# Mutating a minibinder against a LysM domain-containing protein

The target is a LysM domain-containing protein from *Drepanopeziza brunnea* f. sp. 'multigermtubi'.

Target sequence: MRFENKLFLLTSLFGVATAYRRSCRLKATEGDTDLGFYTVEKTDTWALIAADFCTSVANLQDLNPSPPTATNLILTVPCKTRVRDCARISGTNYGYYTVVDGDDLTNIASDFCTQRGGIISSNSGIYSEYDLYPGLIIQVPCRWN

Starting binder sequence: MIKKVYMLEVDGQKWAAVIDENGNTFYINMDSEGPPEALSEAEEAAKDPELAKKLRAELEKKQ

Predicted structure:
């Protein structure tokens, strides 16, 4: 157990570090909202930010009626947990994801802004969680990289 | 859609070669610590031509 604390922390950070999705900070609010704050980066576009947060440009702009400026780079975004990332095929809206232990189709689909049916229809031979195993490479939507 | 995936080892690192339904090949370094990347044959050759040759050679052994 003496290495477990460091290895466990490294494993936890490793899991978080493999998520190269845009990070956000949950807004403390009254009521049931998953809104949070995201700081715009130089290479961002409305489309990339919206795709990464599983929303439309229209909805993102509705949440942000005053666009970012040189002195205010903070956007309100849907700030739901998303930990999986994909290896995007350049010039396309898709990429590849490597399944890890503990994955299921619902959680994969949720992180990639799609439905179980979207994963099934894009991957020959996948019909249920019984077809998933660690190391399996699947095609997923991937527009934010 | 993915047609076939081959697992390769080059210079002590694990790679995946993903073949799509159109016969295009994309290489993924499974041991990379940076953001995940899937590079076409041409992109890998432009980035590191010696590595691209090794990856192709290993892939051909599996095919």
């Amino acid at each position: 157990m003496r290495f477990e604390n460091k290895l466990f922390l490294l494993t936890s950070l490793f899991g978080v570090a493999t998520a190269y999705r845009r990070s956000c900070r949950l807004k403390a609010t009254e009521g049931d909202t998953d809104l949070g704050f995201y700081t715009v980066e130089k290479t961002d576009t409305w489309a990339l930010i919206a795709a990464d947060f599983c929303t439309s440009v229209a909805n993102l702009q509705d949440l942000n009626p005053s666009p970012p400026t040189a002195t205010n780079l903070i956007l309100t975004v849907p700030c739901k947990t998303r930990v999986r990332d994909c290896a995007r095929i350049s010039g396309t809206n898709y990429g590849y994801y490597t399944v890890v232990d503990g994955d299921d189709l619902t959680n994969i689909a949720s992180d990639f802004c799609t439905q179980r049916g979207g994963i099934i229809s894009s991957n020959s031979g996948i019909y249920s969680e019984y077809d998933l195993y660690p190391g399996l490479i699947i095609q997923v939507p991937c527009r934010w990289n | 859609m993915i047609k076939k995936v081959y697992m390769l080892e080059v210079d002590g690192q694990k790679w995946a070669a993903v073949i799509d339904e159109n016969g295009n090949t994309f290489y993924i370094n499974m041991d990379s610590e940076g953001p995940p990347e899937a590079l076409s044959e041409a992109e890998e050759a432009a980035k590191d031509p010696e590595l691209a040759k090794k990856l192709r050679a290993e892939l051909e052994k599996k095919q």

All structures and binding outcomes here are computed predictions, and none is measured.

## Ile2Tyr + Val18Leu

The starting binder is the first working design. Its loop residue Ile2 and strand residue Val18 both lie against target Tyr96 and Ile137, and Ile2 also meets target Ile138. The paired mutation is predicted to be strongly affinity-reducing. No reliable binding arrangement emerges, perhaps because this hydrophobic patch cannot accommodate the added bulk.

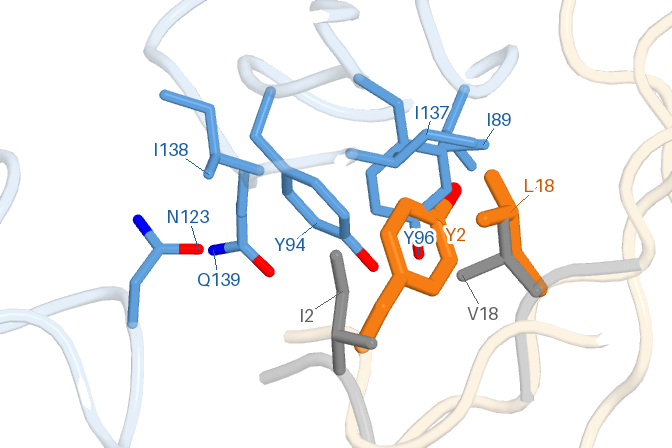
Ile2Tyr + Val18Leu overlaid on the earlier pose, with old side chains gray, new ones orange, and target residues, including Tyr96 and Ile137, blue. Throughout, dashed lines are the polar contacts of just the one model drawn; the description keeps to bonds found in a majority of the models.

## Pro35Gly + Ala38Leu

In a binder loop, Pro35 rests on target Tyr20 and Ala38 on target Ala87. Predicted binding favors the working design by a wide margin. The variant's placement is uncertain: glycine may loosen the loop, or leucine may crowd it.

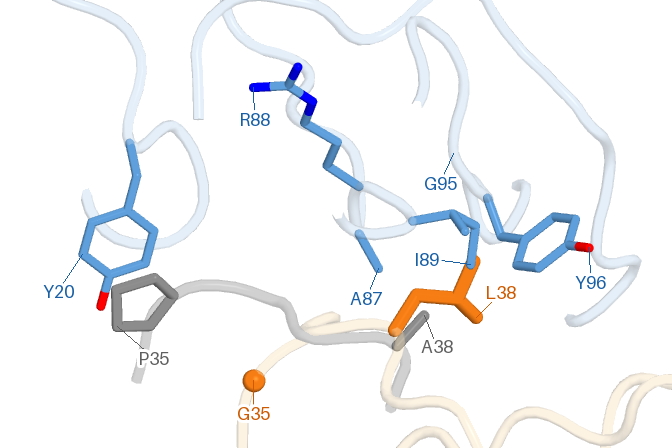
Pro35Gly + Ala38Leu overlaid near target Tyr20 and Ala87.

## Met1Thr + Val18Trp + Glu43Tyr

Binder Met1 covers target Ser122, Asn123 and Ser124, and its backbone hydrogen-bonds to target Gln139. Val18 sits on the hydrophobic patch, while helical Glu43 grazes target Ser90. The model suggests that these mutations leave affinity far lower. No dependable contacts remain to explain why, though tryptophan may be too large.

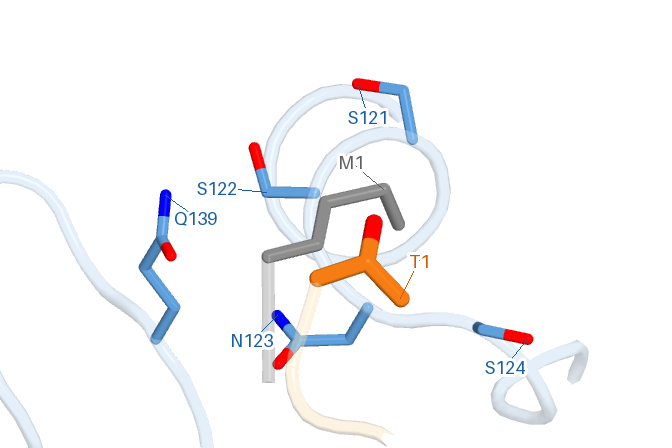
Met1Thr overlaid near target Ser122, Asn123 and Ser124.

## Ile2Met + Pro36Glu

Binder Ile2 occupies the hydrophobic patch, and Pro36 nestles among target Tyr20, Asp85, Cys86 and Ala87. Relative to the working design, predicted affinity is sharply lowered. The complex is poorly defined, possibly because glutamate removes a packing ring and brings negative charge near target Asp85.

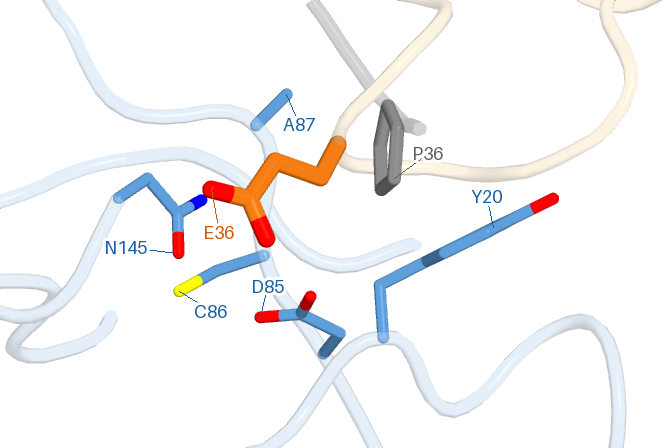
Pro36Glu overlaid near target Tyr20 and Asp85.

## Phe26Asp + Glu33Ile + Ala38Lys

On a binder strand, Phe26 contacts target Ile89 and Tyr96. The Glu33 backbone hydrogen-bonds to target Tyr20, and Ala38 meets target Ala87. The combination is computed to weaken binding greatly, with no convincing pose. Placing charges at two nonpolar contacts is a plausible cause.

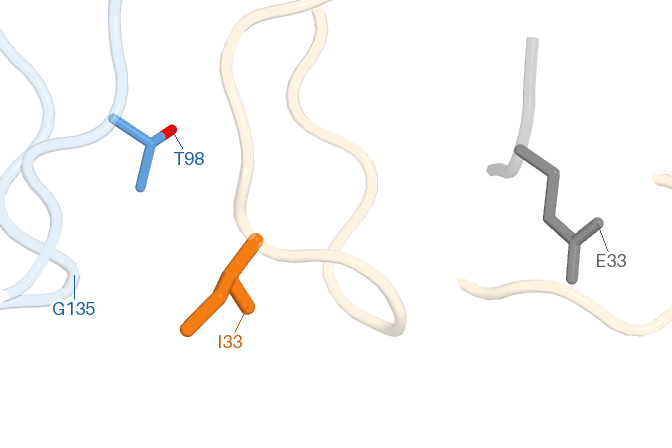
Glu33Ile overlaid with target Thr98 and Gly135.

## Met1Phe + Ala16Asp + Phe26Ala

Binder Met1 lies along target residues 122–124, strand residue Ala16 brushes target Ile137, and Phe26 spans target Ile89 and Tyr96. The working design holds a large predicted advantage. The variant cannot be placed reliably, perhaps because it loses the ring at 26 or puts aspartate beside a nonpolar surface.

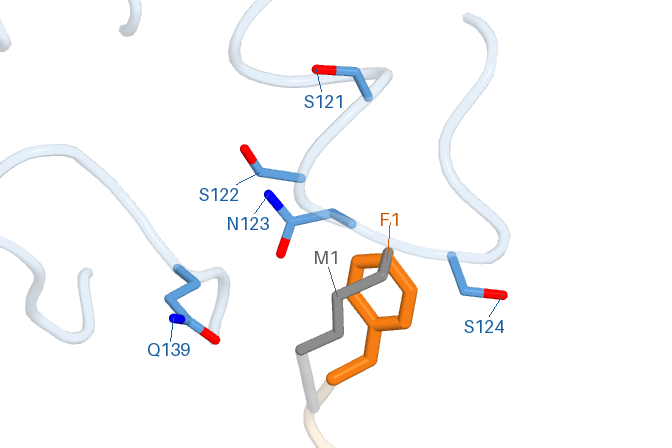
Met1Phe with target Ser122, Asn123 and Ser124.

## Pro35Leu + Pro36Val + Ala38Val

Both binder prolines touch target Tyr20, while Pro36 and Ala38 share target Ala87. Modelling leaves affinity much lower than before and the binding mode unresolved. All three replacements are nonpolar, so this loop probably needs a particular shape as well as hydrophobicity.

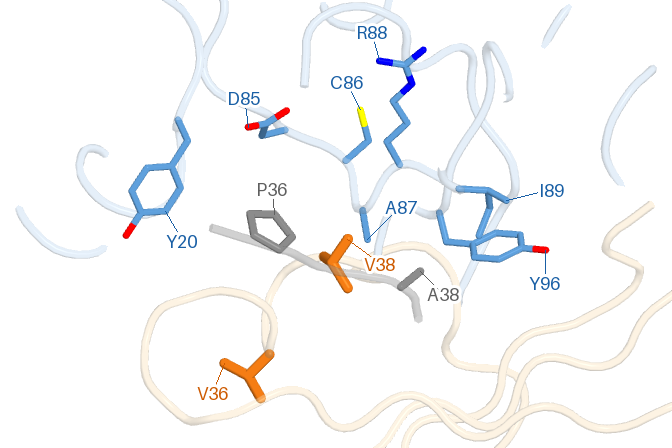
Pro36Val + Ala38Val overlaid near target Tyr20 and Ala87.

## Ile2Leu + Glu33Lys + Gly34Ser

Binder Ile2 contacts the hydrophobic patch, while Glu33 bonds through its backbone to target Tyr20, which Gly34 skims. Expected affinity falls steeply, and no trustworthy pose results. Altered branching, charge reversal or lost glycine flexibility could each contribute.

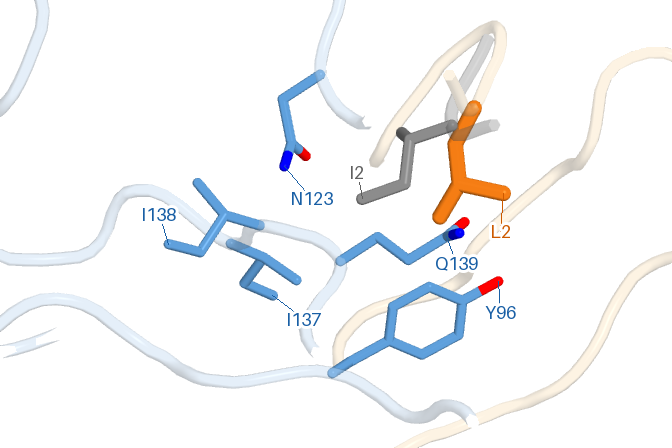
Ile2Leu overlaid near target Tyr96 and Ile137.

## Ile2Leu + Ile28Val + Pro35Ile

Binder Ile2 and strand residue Ile28 both touch target Tyr96, and Pro35 touches target Tyr20. This is a strongly affinity-reducing change in the prediction. The variant has no clear docking position, suggesting that side-chain shape matters even when nonpolar character is preserved.

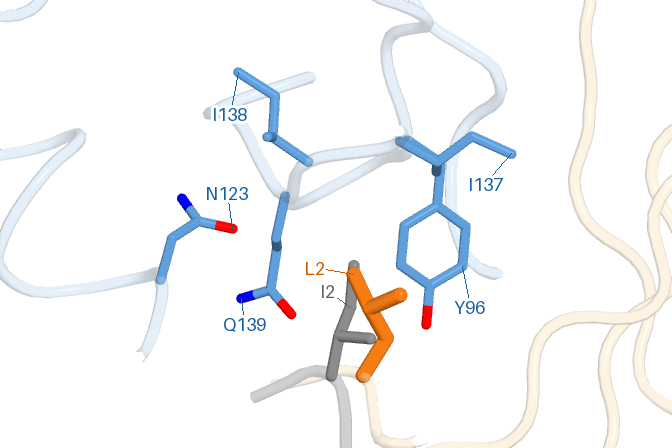
Ile2Leu with target Tyr96, Ile137 and Ile138.

## Val5Thr + Phe26Tyr + Met30Gln

Binder strand residue Val5 only grazes target Ile137, Phe26 covers target Ile89 and Tyr96, and loop residue Met30 lies against target Thr98 and Ile137. In predicted binding, the advantage goes to the variant, which becomes the working design.

Thr5 now packs against target Ile137, Tyr26 keeps both of the ring's partners, and Gln30 hydrogen-bonds to target Thr98. Binder Ile28 also gains contact with target Ala87. An amide may suit the threonine hydroxyl better than methionine does, but no single mutation can be credited.

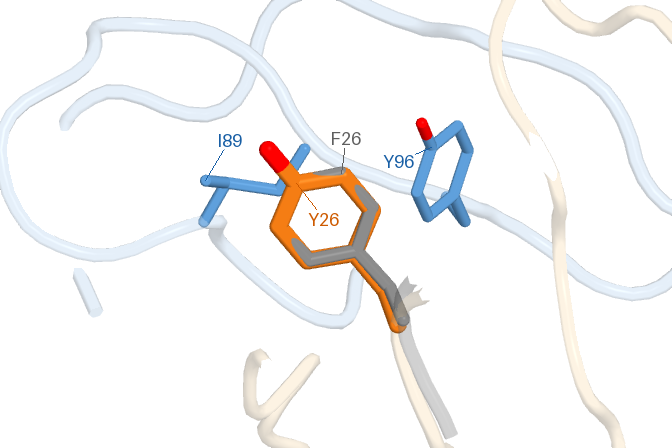
Phe26Tyr with target Ile89 and Tyr96.

## Glu9Met + Asn22Gln

Neither Glu9, on a binder strand, nor Asn22, in a loop, touches the target consistently. The model suggests that the pair leaves affinity higher than before, and both mutations join the working design.

The new residues also lack steady target contacts. Elsewhere, binder Pro36 recovers its packing against target Tyr20, while Ala38 loses a contact with target Tyr96. These shifts do not clearly explain the gain.

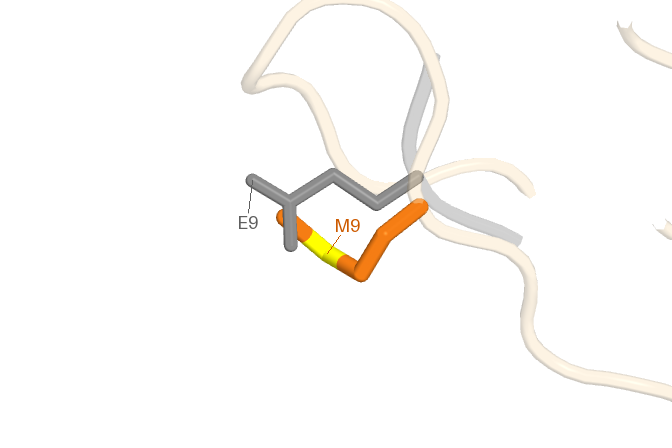
Glu9Met, with no target residue close enough to draw.

## Tyr26Lys + Glu37Ser + Ala38Pro

Binder Tyr26 spans target Ile89 and Tyr96. In the loop, Glu37 brushes target Ala87 and Ala38 rests on it. Relative to the working design, computed affinity is greatly lowered, and the pose becomes uncertain. Lysine may substitute poorly for the ring, or proline may distort the loop.

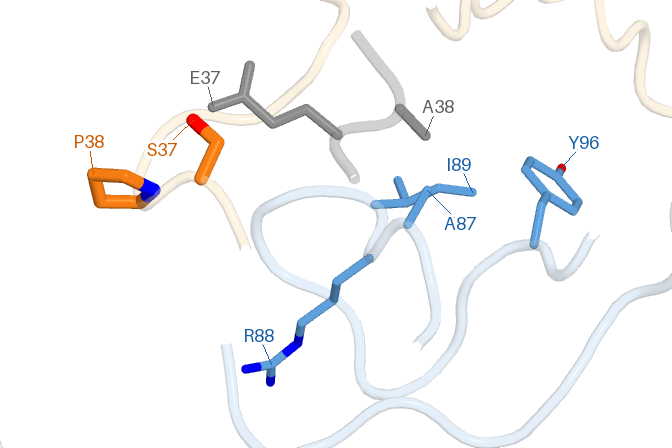
Glu37Ser + Ala38Pro overlaid near target Ala87 and Arg88.

## Ile2Leu + Val18Ile + Glu37Arg

Binder Ile2 and Val18 share the hydrophobic patch, and Glu37 lightly touches target Ala87. The combination is predicted to reduce affinity severely.

Ile18 keeps both partners, but Leu2 merely grazes target Ser124, and Met1 loses target residues 122–124. New contacts form: Arg37 meets target Asn145, while binder Lys3 and the Ala38 backbone hydrogen-bond to the backbones of target Ile137 and Arg88, respectively. These apparently cannot replace the packing of the binder's N-terminus.

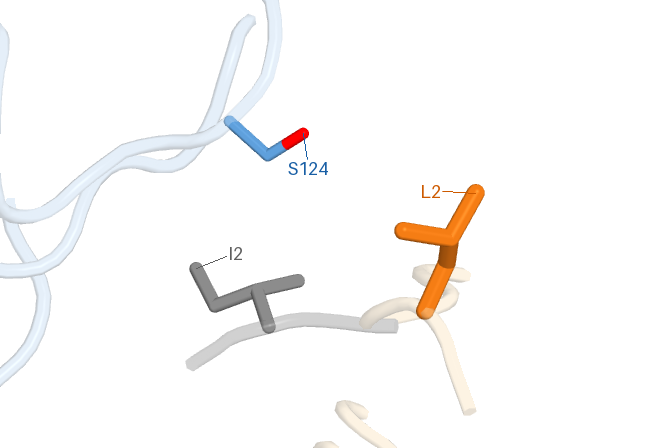
Ile2Leu near target Ser124, with the old binder overlaid on the new pose.

## Ile2Tyr + Val18Met + Gly34Phe

Binder Ile2 and Val18 contact target Tyr96 and Ile137, while Gly34 skims target Tyr20. The computed comparison heavily favors the working design. No credible arrangement appears, and since all three residues grow, crowding is a reasonable guess.

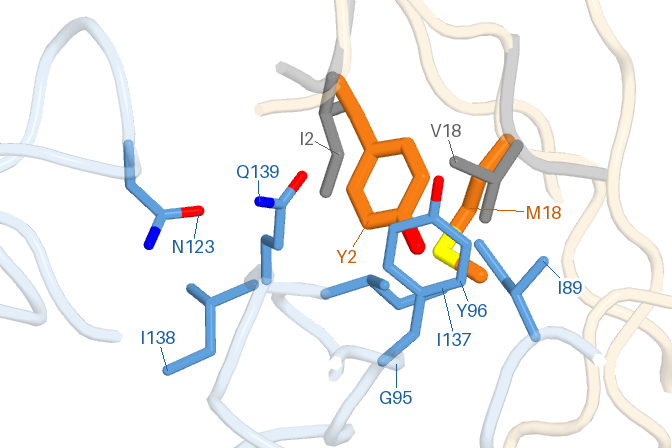
Ile2Tyr + Val18Met overlaid near target Tyr96 and Ile137.

## Pro35Ile + Glu37Leu + Ala38Asp

Binder Pro35 leans on target Tyr20, while Glu37 and Ala38 border target Ala87. The model puts affinity far below its previous level and cannot place the binder with confidence. Losing proline may relax the loop, and aspartate may be costly to bury.

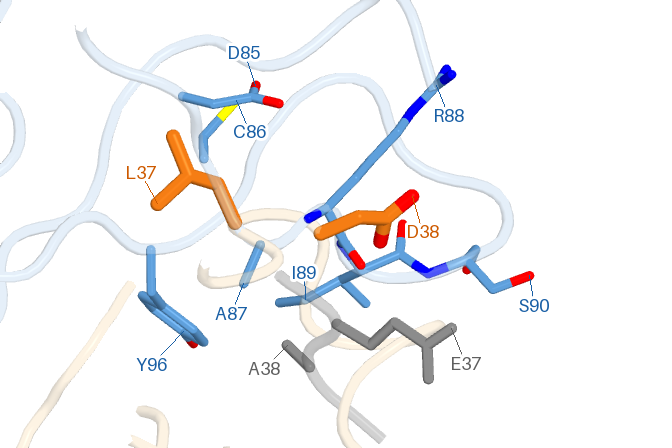
Glu37Leu + Ala38Asp overlaid near target Asp85 and Ala87.

## Ile2Ala + Gly34Asp

Binder Ile2 touches target Tyr96, Ile137 and Ile138, whereas Gly34 only just reaches target Tyr20. Predicted affinity is sharply lowered relative to the working design. The binder shifts, neither new residue holds a steady contact, and Met1 loses target Ser122 and Ser124. Alanine may be too short to anchor the N-terminus, although Asp34 could also contribute.

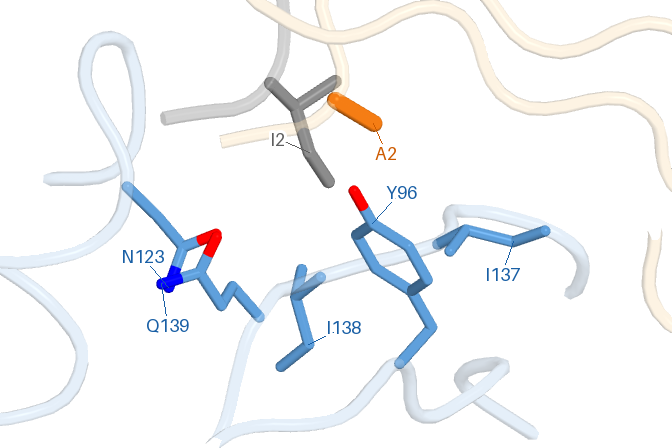
Ile2Ala with target Tyr96, Ile137 and Ile138.

## Val5Thr + Glu9Met + Asn22Gln + Phe26Tyr + Met30Gln

The best design overall carries these five mutations. It has a confidently modelled interface and is predicted to bind far better than the starting binder.

Final binder sequence: MIKKTYMLMVDGQKWAAVIDEQGNTYYINQDSEGPPEALSEAEEAAKDPELAKKLRAELEKKQ

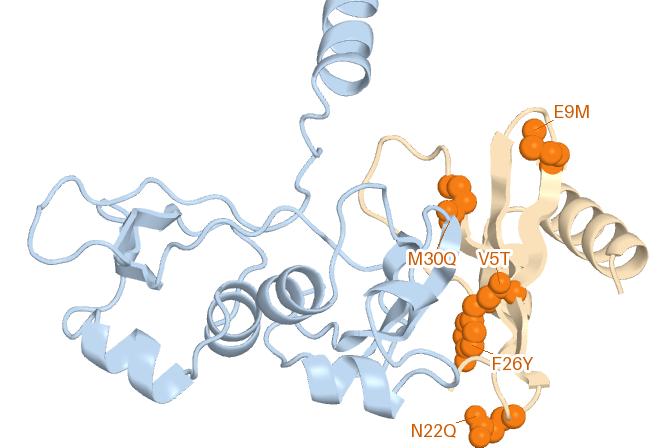
The final complex, with the target pale blue, the binder pale orange, and side chains that differ from the start as orange spheres.

The predictions favor closely fitted nonpolar packing around target Tyr96 and Ile137, supplied by binder Ile2, Val18, Ile28 and an aromatic ring at 26 that also reaches target Ile89. Nearby, they favor Thr5, Tyr26 and Gln30 as a set, with the glutamine hydrogen-bonding to target Thr98. They also favor keeping binder Met1 along target residues 122–124, and a compact loop against target Tyr20 and residues 85–87, built from the Glu33 backbone, Gly34, Pro35, Pro36 and a small Ala38.

Every design that replaces binder Ile2, alters that loop, enlarges Val18 or removes the ring at 26 is predicted to bind far worse. These are the changes to avoid, with the caution that none is tested alone.